# Substitutions in a minibinder against an archaeal exosome protein

The target is an exosome protein from Archaea.

Target sequence: MRLANNIKINVFVKPEDDEAAVKKHLLALFPFDLEQERLVLQRSKAKGFNQREIVILEVDLVKERHTNAFLEFFKEKLNEQQKSVLLGQENRLDDECNFFIRLDKQKLLLGEYWITDSGECYHIKISIAAFPKKKERAREVVEQIFS

Starting binder sequence: MKIKSAEIENNYGLLIVTFTFEGGPKAILQRSDGEAYFKGEDSEKQLKPIKEFAESPEKEELIQEALKEGFINEENAKQLRELFEAFIKFAESQ

Structure prediction before any mutation:
């Protein structure tokens, strides 16, 4: 069963970050090898307005087998408290049926999956497969994912 | 280089403005956690048109449309106006 139309995962690497460590933990979010699955880890540079160079690392999942595998793997990493946070916050689901998760960057570098509202995070955007495309239906799918 | 379209996204407080240029190249302005970033597929040719957009009524029209559609609130709108003002200064310094 398709639960998501696509999933975008990205993280900003600031000059003070260890890019190799940030990349390693981005890759560890996936239960499959990106290269074997013909997926691309996108790397690009952005200019901060304060003369800071920012690196953006991004992975896009569009095939059902990839989105399903990611979601199953990800939910198994969350404890009950973190699942409760995701399910209890109404504003994580928008009117376009996108569900947003932020994982604390520093805690993930230490192996802990911690849901945060901080911008120092890995960003996960899940386009929920809702038919009809309504927020109420999307919420049911989110509850199915994280049950 | 001419701007074909501009869109606002609000990804749970990550505010993104995406410009699509005629011919297909894109550029983004984004704001998260007090920081602002610019990324362009052809940055050298994209700064001036985006600065002109930011100085024009079109910038406010874009923000007002996003408010009307309900995916940004007034605090987000203030943050976007600040982002565009900061971009103007950034583009002038380049």
């Amino acid at each position: 069963m398709r639960l998501a139309n696509n999933i975008k995962i990205n993280v900003f690497v600031k000059p003070e970050d260890d890019e190799a460590a940030v990349k390693k933990h981005l890759l560890a979010l996936f239960p499959f090898d990106l290269e074997q699955e013909r997926l691309v880890l996108q790397r690009s540079k952005a200019k901060g307005f304060n003369q800071r160079e920012i690196v953006i690392l991004e992975v896009d999942l569009v095939k059902e087998r990839h989105t399903n595998a990611f979601l199953e793997f990800f939910k198994e990493k969350l404890n009950e408290q973190q699942k409760s946070v995701l399910l209890g916050q109404e504003n994580r689901l928008d009117d376009e049926c996108n569900f947003f998760i932020r994982l604390d960057k520093q805690k993930l570098l230490l192996g802990e999956y911690w849901i945060t509202d901080s911008g120092e995070c890995y960003h996960i955007k899940i386009s929920i497969a809702a038919f009809p495309k309504k927020k109420e239906r999307a919420r049911e799918v989110v509850e199915q994912i994280f049950s | 280089m001419k701007i074909k379209s501009a869109e606002i996204e609000n990804n749970y407080g990550l505010l993104i403005v995406t410009f699509t240029f005629e011919g297909g190249p894109k550029a983004i302005l984004q704001r998260s956690d007090g920081e602002a970033y610019f990324k362009g597929e052809d940055s050298e040719k994209q700064l001036k048109p985006i600065k002109e957009f930011a100085e024009s009524p079109e910038k406010e029209e874009l923000i007002q449309e996003a408010l009307k559609e309900g995916f940004i609130n007034e605090e987000n709108a203030k943050q976007l106006r600040e982002l565009f003002e900061a971009f103007i200064k950034f583009a002038e310094s380049q």

All structures and outcomes here are computed predictions, with no binding measurements behind them.

## Round 1: Position 13

The substitution is G to Q at position 13, a binder loop site that only grazes target R102. Modelling it suggests much poorer binding to the target. The variant cannot be placed reliably, so its contacts offer no explanation. The loop may need glycine's small size or backbone freedom.

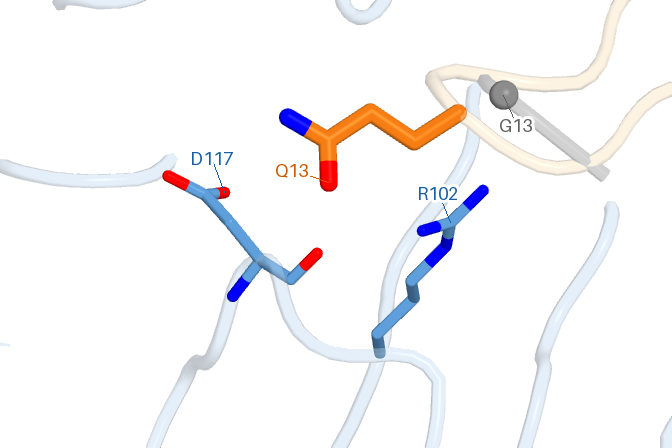
G to Q at position 13, with the old residue in gray, the new one in orange, and target R102 and D117 in blue. Throughout, dashed lines are the polar contacts of just the one model drawn; the description keeps to bonds found in a majority of the models.

## Round 2: Position 39

Binder K39, in strand 4, hydrogen-bonds to target S44 and rests against A46. With K to A at position 39, the running best, still the starting design, is expected to be roughly matched as a binder. Alanine keeps the A46 contact without the hydrogen bond, which suggests that the bond contributes little. Lysine stays.

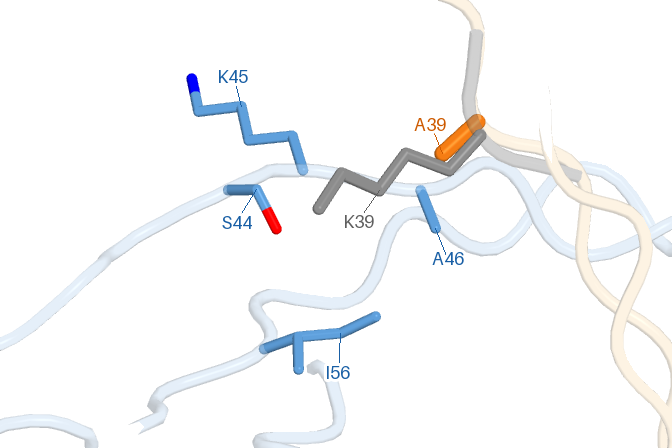
K to A at position 39, with target S44, K45, A46 and I56.

## Round 3: Position 36

A to I at position 36 alters a strand 4 residue that lies against target F49 and shares a backbone hydrogen bond with it. The predicted result for binding is a large loss relative to the running best. Isoleucine still touches F49, but the backbone bond disappears, as does the contact from binder L83 to F49. The branched side chain probably pries apart a closely fitted junction.

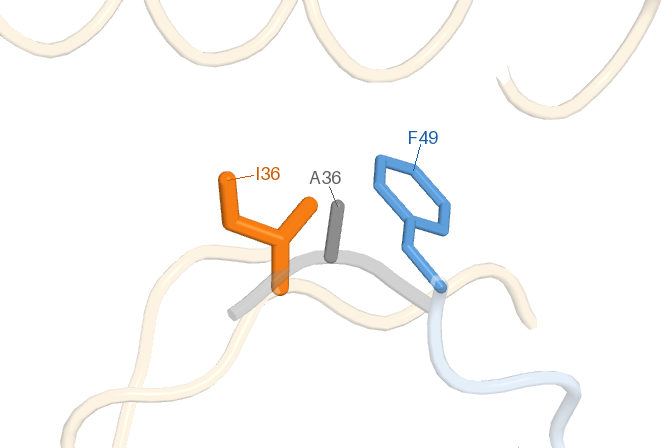
A to I at position 36, beside target F49.

## Round 4: Position 10

Binder N10, in strand 1, brushes target F100. The variant with N to M at position 10 is predicted to lose affinity. Methionine finds no lasting partner on the target. Elsewhere, binder S32 and D33 gain hydrogen bonds to target H123, while contacts with target G119 and A46 lapse. These scattered changes suggest a shifted fit but identify no clear cause.

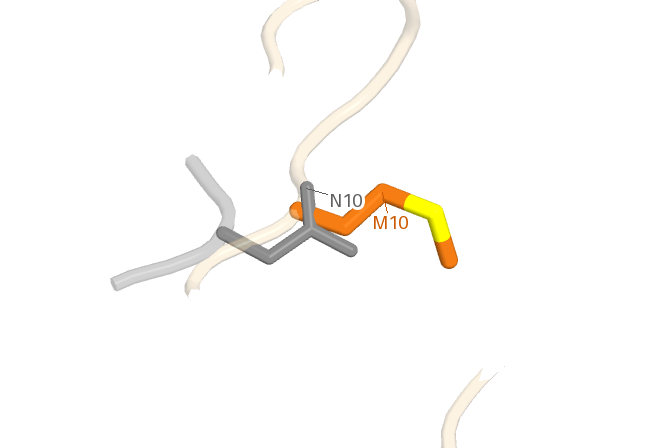
N to M at position 10, with no target residue near enough to draw.

## Round 5: Position 90

F to D at position 90 removes a helix 3 ring that leans on target K47 and F49. The calculation suggests poorer binding. Aspartate still meets F49 and hydrogen-bonds to the backbone of target N50, but it loses K47. A small charged group is probably a poor replacement for the ring's broad nonpolar surface.

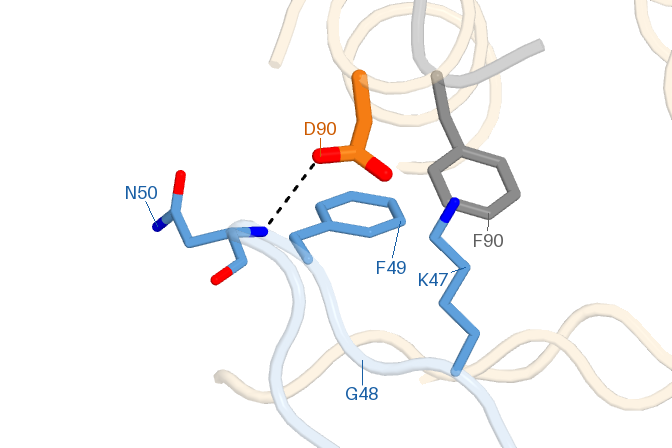
F to D at position 90, with target K47, G48, F49 and N50.

## Round 6: Position 11

Binder N11, in strand 1, sits against target F100. If N to L at position 11 goes ahead, the running best is predicted to be the better binder by far. No dependable arrangement of the complex emerges, so the cause is uncertain. Despite the neighbouring ring, the site may need a polar group, since target K125 is also close.

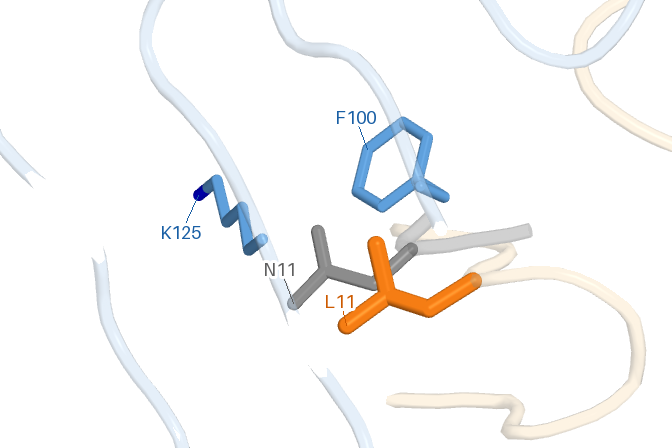
N to L at position 11, with target F100 and K125.

## Round 7: Position 71

F to K at position 71 changes a binder loop residue that has no persistent contact with the target. For binding, the computed result is a gain over the running best. Lysine also stays clear of the target, although a close approach of like charges, binder D33 and target E120, disappears. Direct contacts do not explain the gain, which might reflect altered overall charge or loop behaviour. K71 is carried forward.

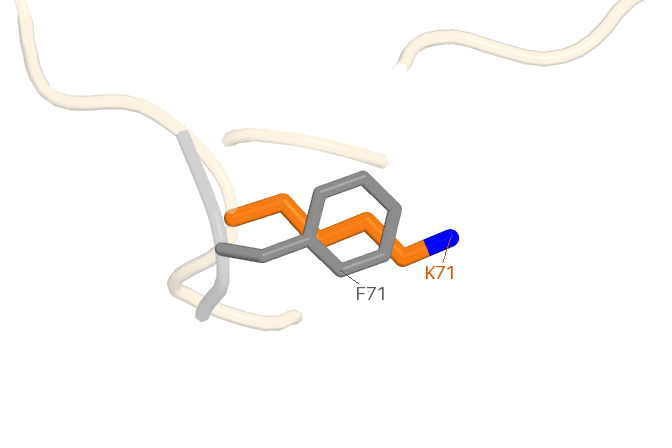
F to K at position 71, with no target residue within drawing range.

## Round 8: Position 13

G to Q at position 13 is now applied to the K71 design, where the glycine still skims target R102. This variant is expected to lose affinity. Glutamine makes only the same glancing contact, and a salt bridge gained between binder E9 and target K125 does not compensate. As in round 1, the loop appears to prefer glycine.

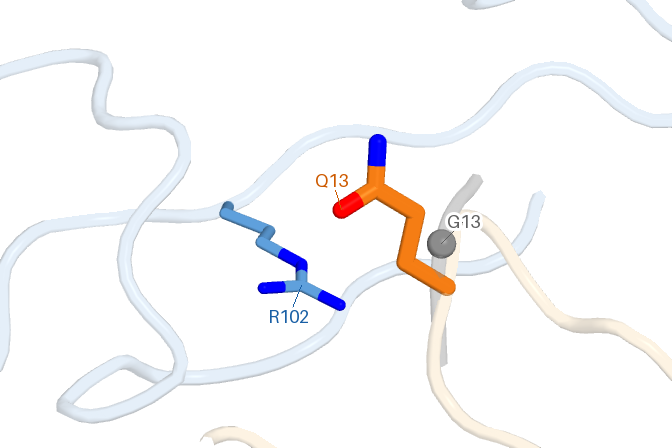
G to Q at position 13, beside target R102.

## Round 9: Position 13

G to I at position 13 puts a branched hydrocarbon in place of the same glycine at the fringe of target R102. Modelling suggests much poorer binding. Isoleucine presses against target R102 and D117, so added contact alone is no advantage. It probably strains the loop or crowds these charged groups without offering them a polar partner.

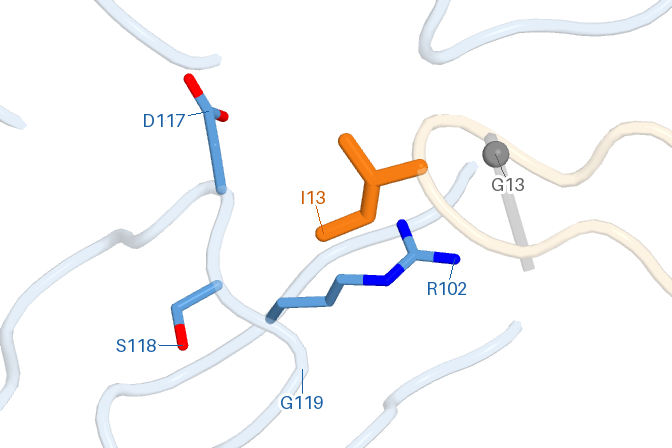
G to I at position 13, with target R102, D117, S118 and G119.

## Round 10: Position 11

N to D at position 11 gives a negative charge to the binder residue beside target F100. With this substitution, the running best is predicted to be about equalled as a binder. Aspartate keeps the F100 contact and adds a salt bridge to target K125, whose benefit may be offset by the cost of shedding water. Together with round 6, this points to a site for small polar side chains. Asparagine is retained.

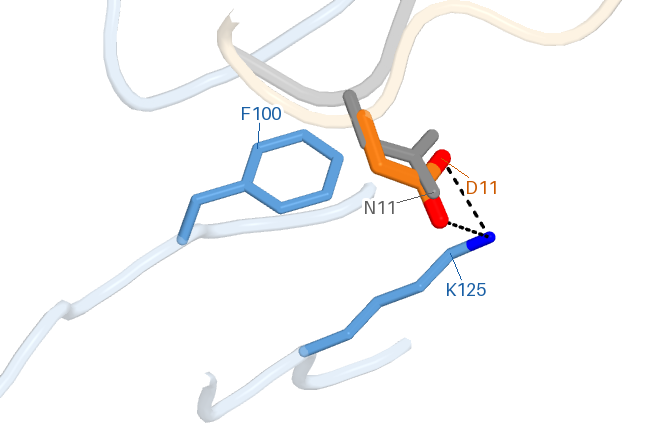
N to D at position 11, with target F100 and K125.

## Round 11: Position 37

Binder Y37, in strand 4, lies across target F12 and I54. For Y to E at position 37, predicted binding shows a loss relative to the running best. Glutamate touches target A46 and I54 but no longer F12, and binder Y12 loses its packing against target D117. This nonpolar patch likely suits a ring better than a carboxylate.

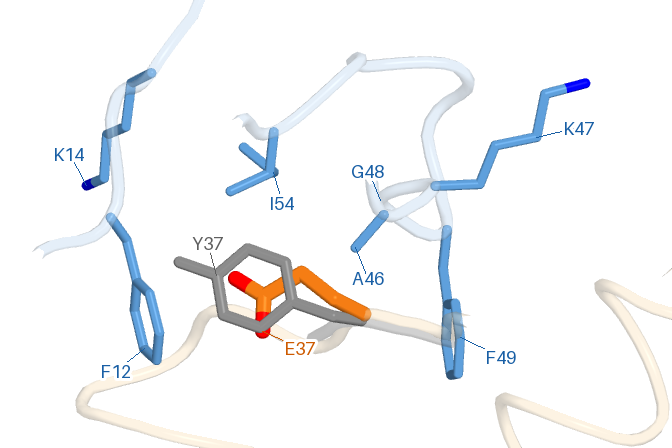
Y to E at position 37, with target residues including F12, A46 and I54.

## Round 12: Position 32

S to D at position 32 replaces a strand 3 serine that touches target F12. The variant is predicted to gain affinity. Aspartate trades that contact for a salt bridge with target R102. Binder E9 and N11 also engage target K125, and binder Y37 reaches target K47, while binder Y12 loses its packing against target D117. Pairing with the arginine is the likeliest source of the gain, and D32 joins K71 in the running best.

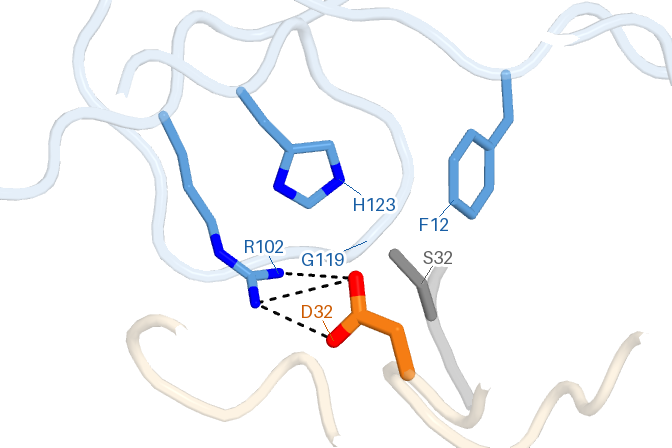
S to D at position 32, with target F12, R102, G119 and H123.

## Round 13: Position 30

Binder Q30, in strand 3, only just reaches target F12 and I56. Modelling Q to Y at position 30 suggests better binding. Tyrosine settles against both residues, and binder D32 gains a hydrogen bond to target H123, although the contacts newly made by binder N11 and Y37 lapse. The ring probably covers this hydrophobic surface more fully than glutamine can. Y30 is carried forward.

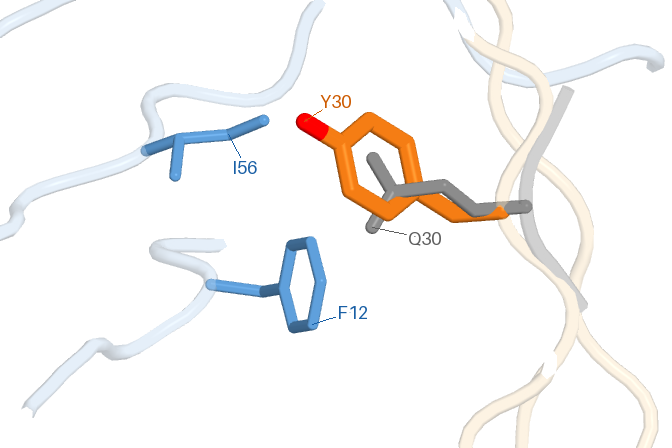
Q to Y at position 30, with target F12 and I56.

## Round 14: Position 14

Binder L14, in strand 2, nestles against target F12 and H123. If L to V at position 14 is made, the running best is expected to remain the better binder. Valine merely grazes target R102 and H123, and binder D32 loses its bond to H123, though binder N11 and Y37 recover their extra contacts. The shorter side chain seems to leave the site underfilled.

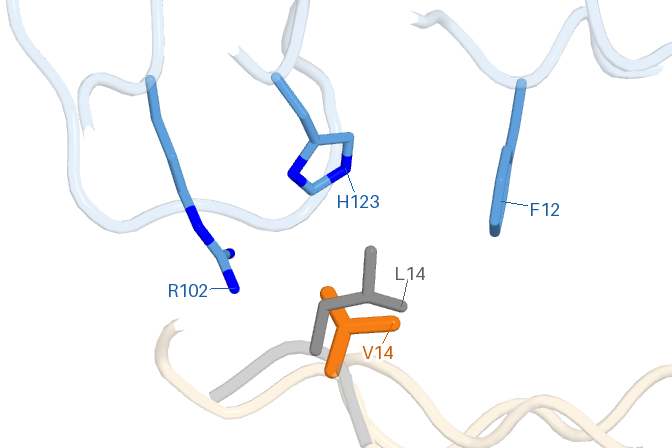
L to V at position 14, with target F12, R102 and H123.

## Round 15: Position 9

E to Y at position 9 replaces a strand 1 glutamate that forms a salt bridge with target K125. The computed result for binding is approximate parity with the running best. Tyrosine makes no consistent contact with the target, which suggests that the bridge is dispensable. Glutamate stays.

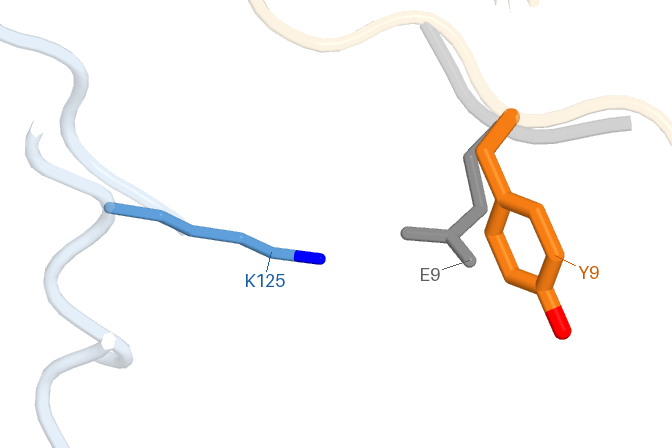
E to Y at position 9, with target K125.

## The overall best design

The best design carries F to K at position 71, S to D at position 32 and Q to Y at position 30. It is predicted to bind far better than the starting design, and its interface is modelled with confidence.

Final binder sequence: MKIKSAEIENNYGLLIVTFTFEGGPKAILYRDDGEAYFKGEDSEKQLKPIKEFAESPEKEELIQEALKEGKINEENAKQLRELFEAFIKFAESQ

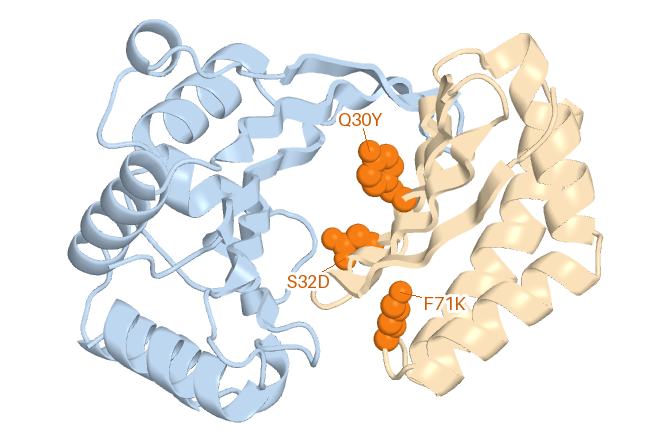
The whole final complex, with the target in pale blue, the binder in pale orange and the side chains that differ from the start as orange spheres.

## What this target wants from a binder

The predictions favor a closely fitted strand pairing, with the backbones of binder A36 and F38 bonded to target F49 and K47. Position 36 is best kept small, while nonpolar binder residues L29, L83, A86, F87 and F90 surround target F49. On the patch formed by target F12, I54 and I56, they favor aromatic rings at binder positions 30 and 37 and the reach of leucine at 14.

Around target R102, the preference is for aspartate at binder position 32 and glycine at 13, next to binder Y12, which contacts target N91, R92, F100, R102 and D117. Binder position 11 suits a small polar residue. Away from the interface, lysine is favored over phenylalanine at 71, and the polar bonds from binder E9 and K39 appear optional.

The substitutions to avoid, on these predictions, are those that add bulk at binder positions 13 or 36, put leucine at 11 or methionine at 10, shorten the side chain at 14, or exchange the rings at 37 and 90 for acids.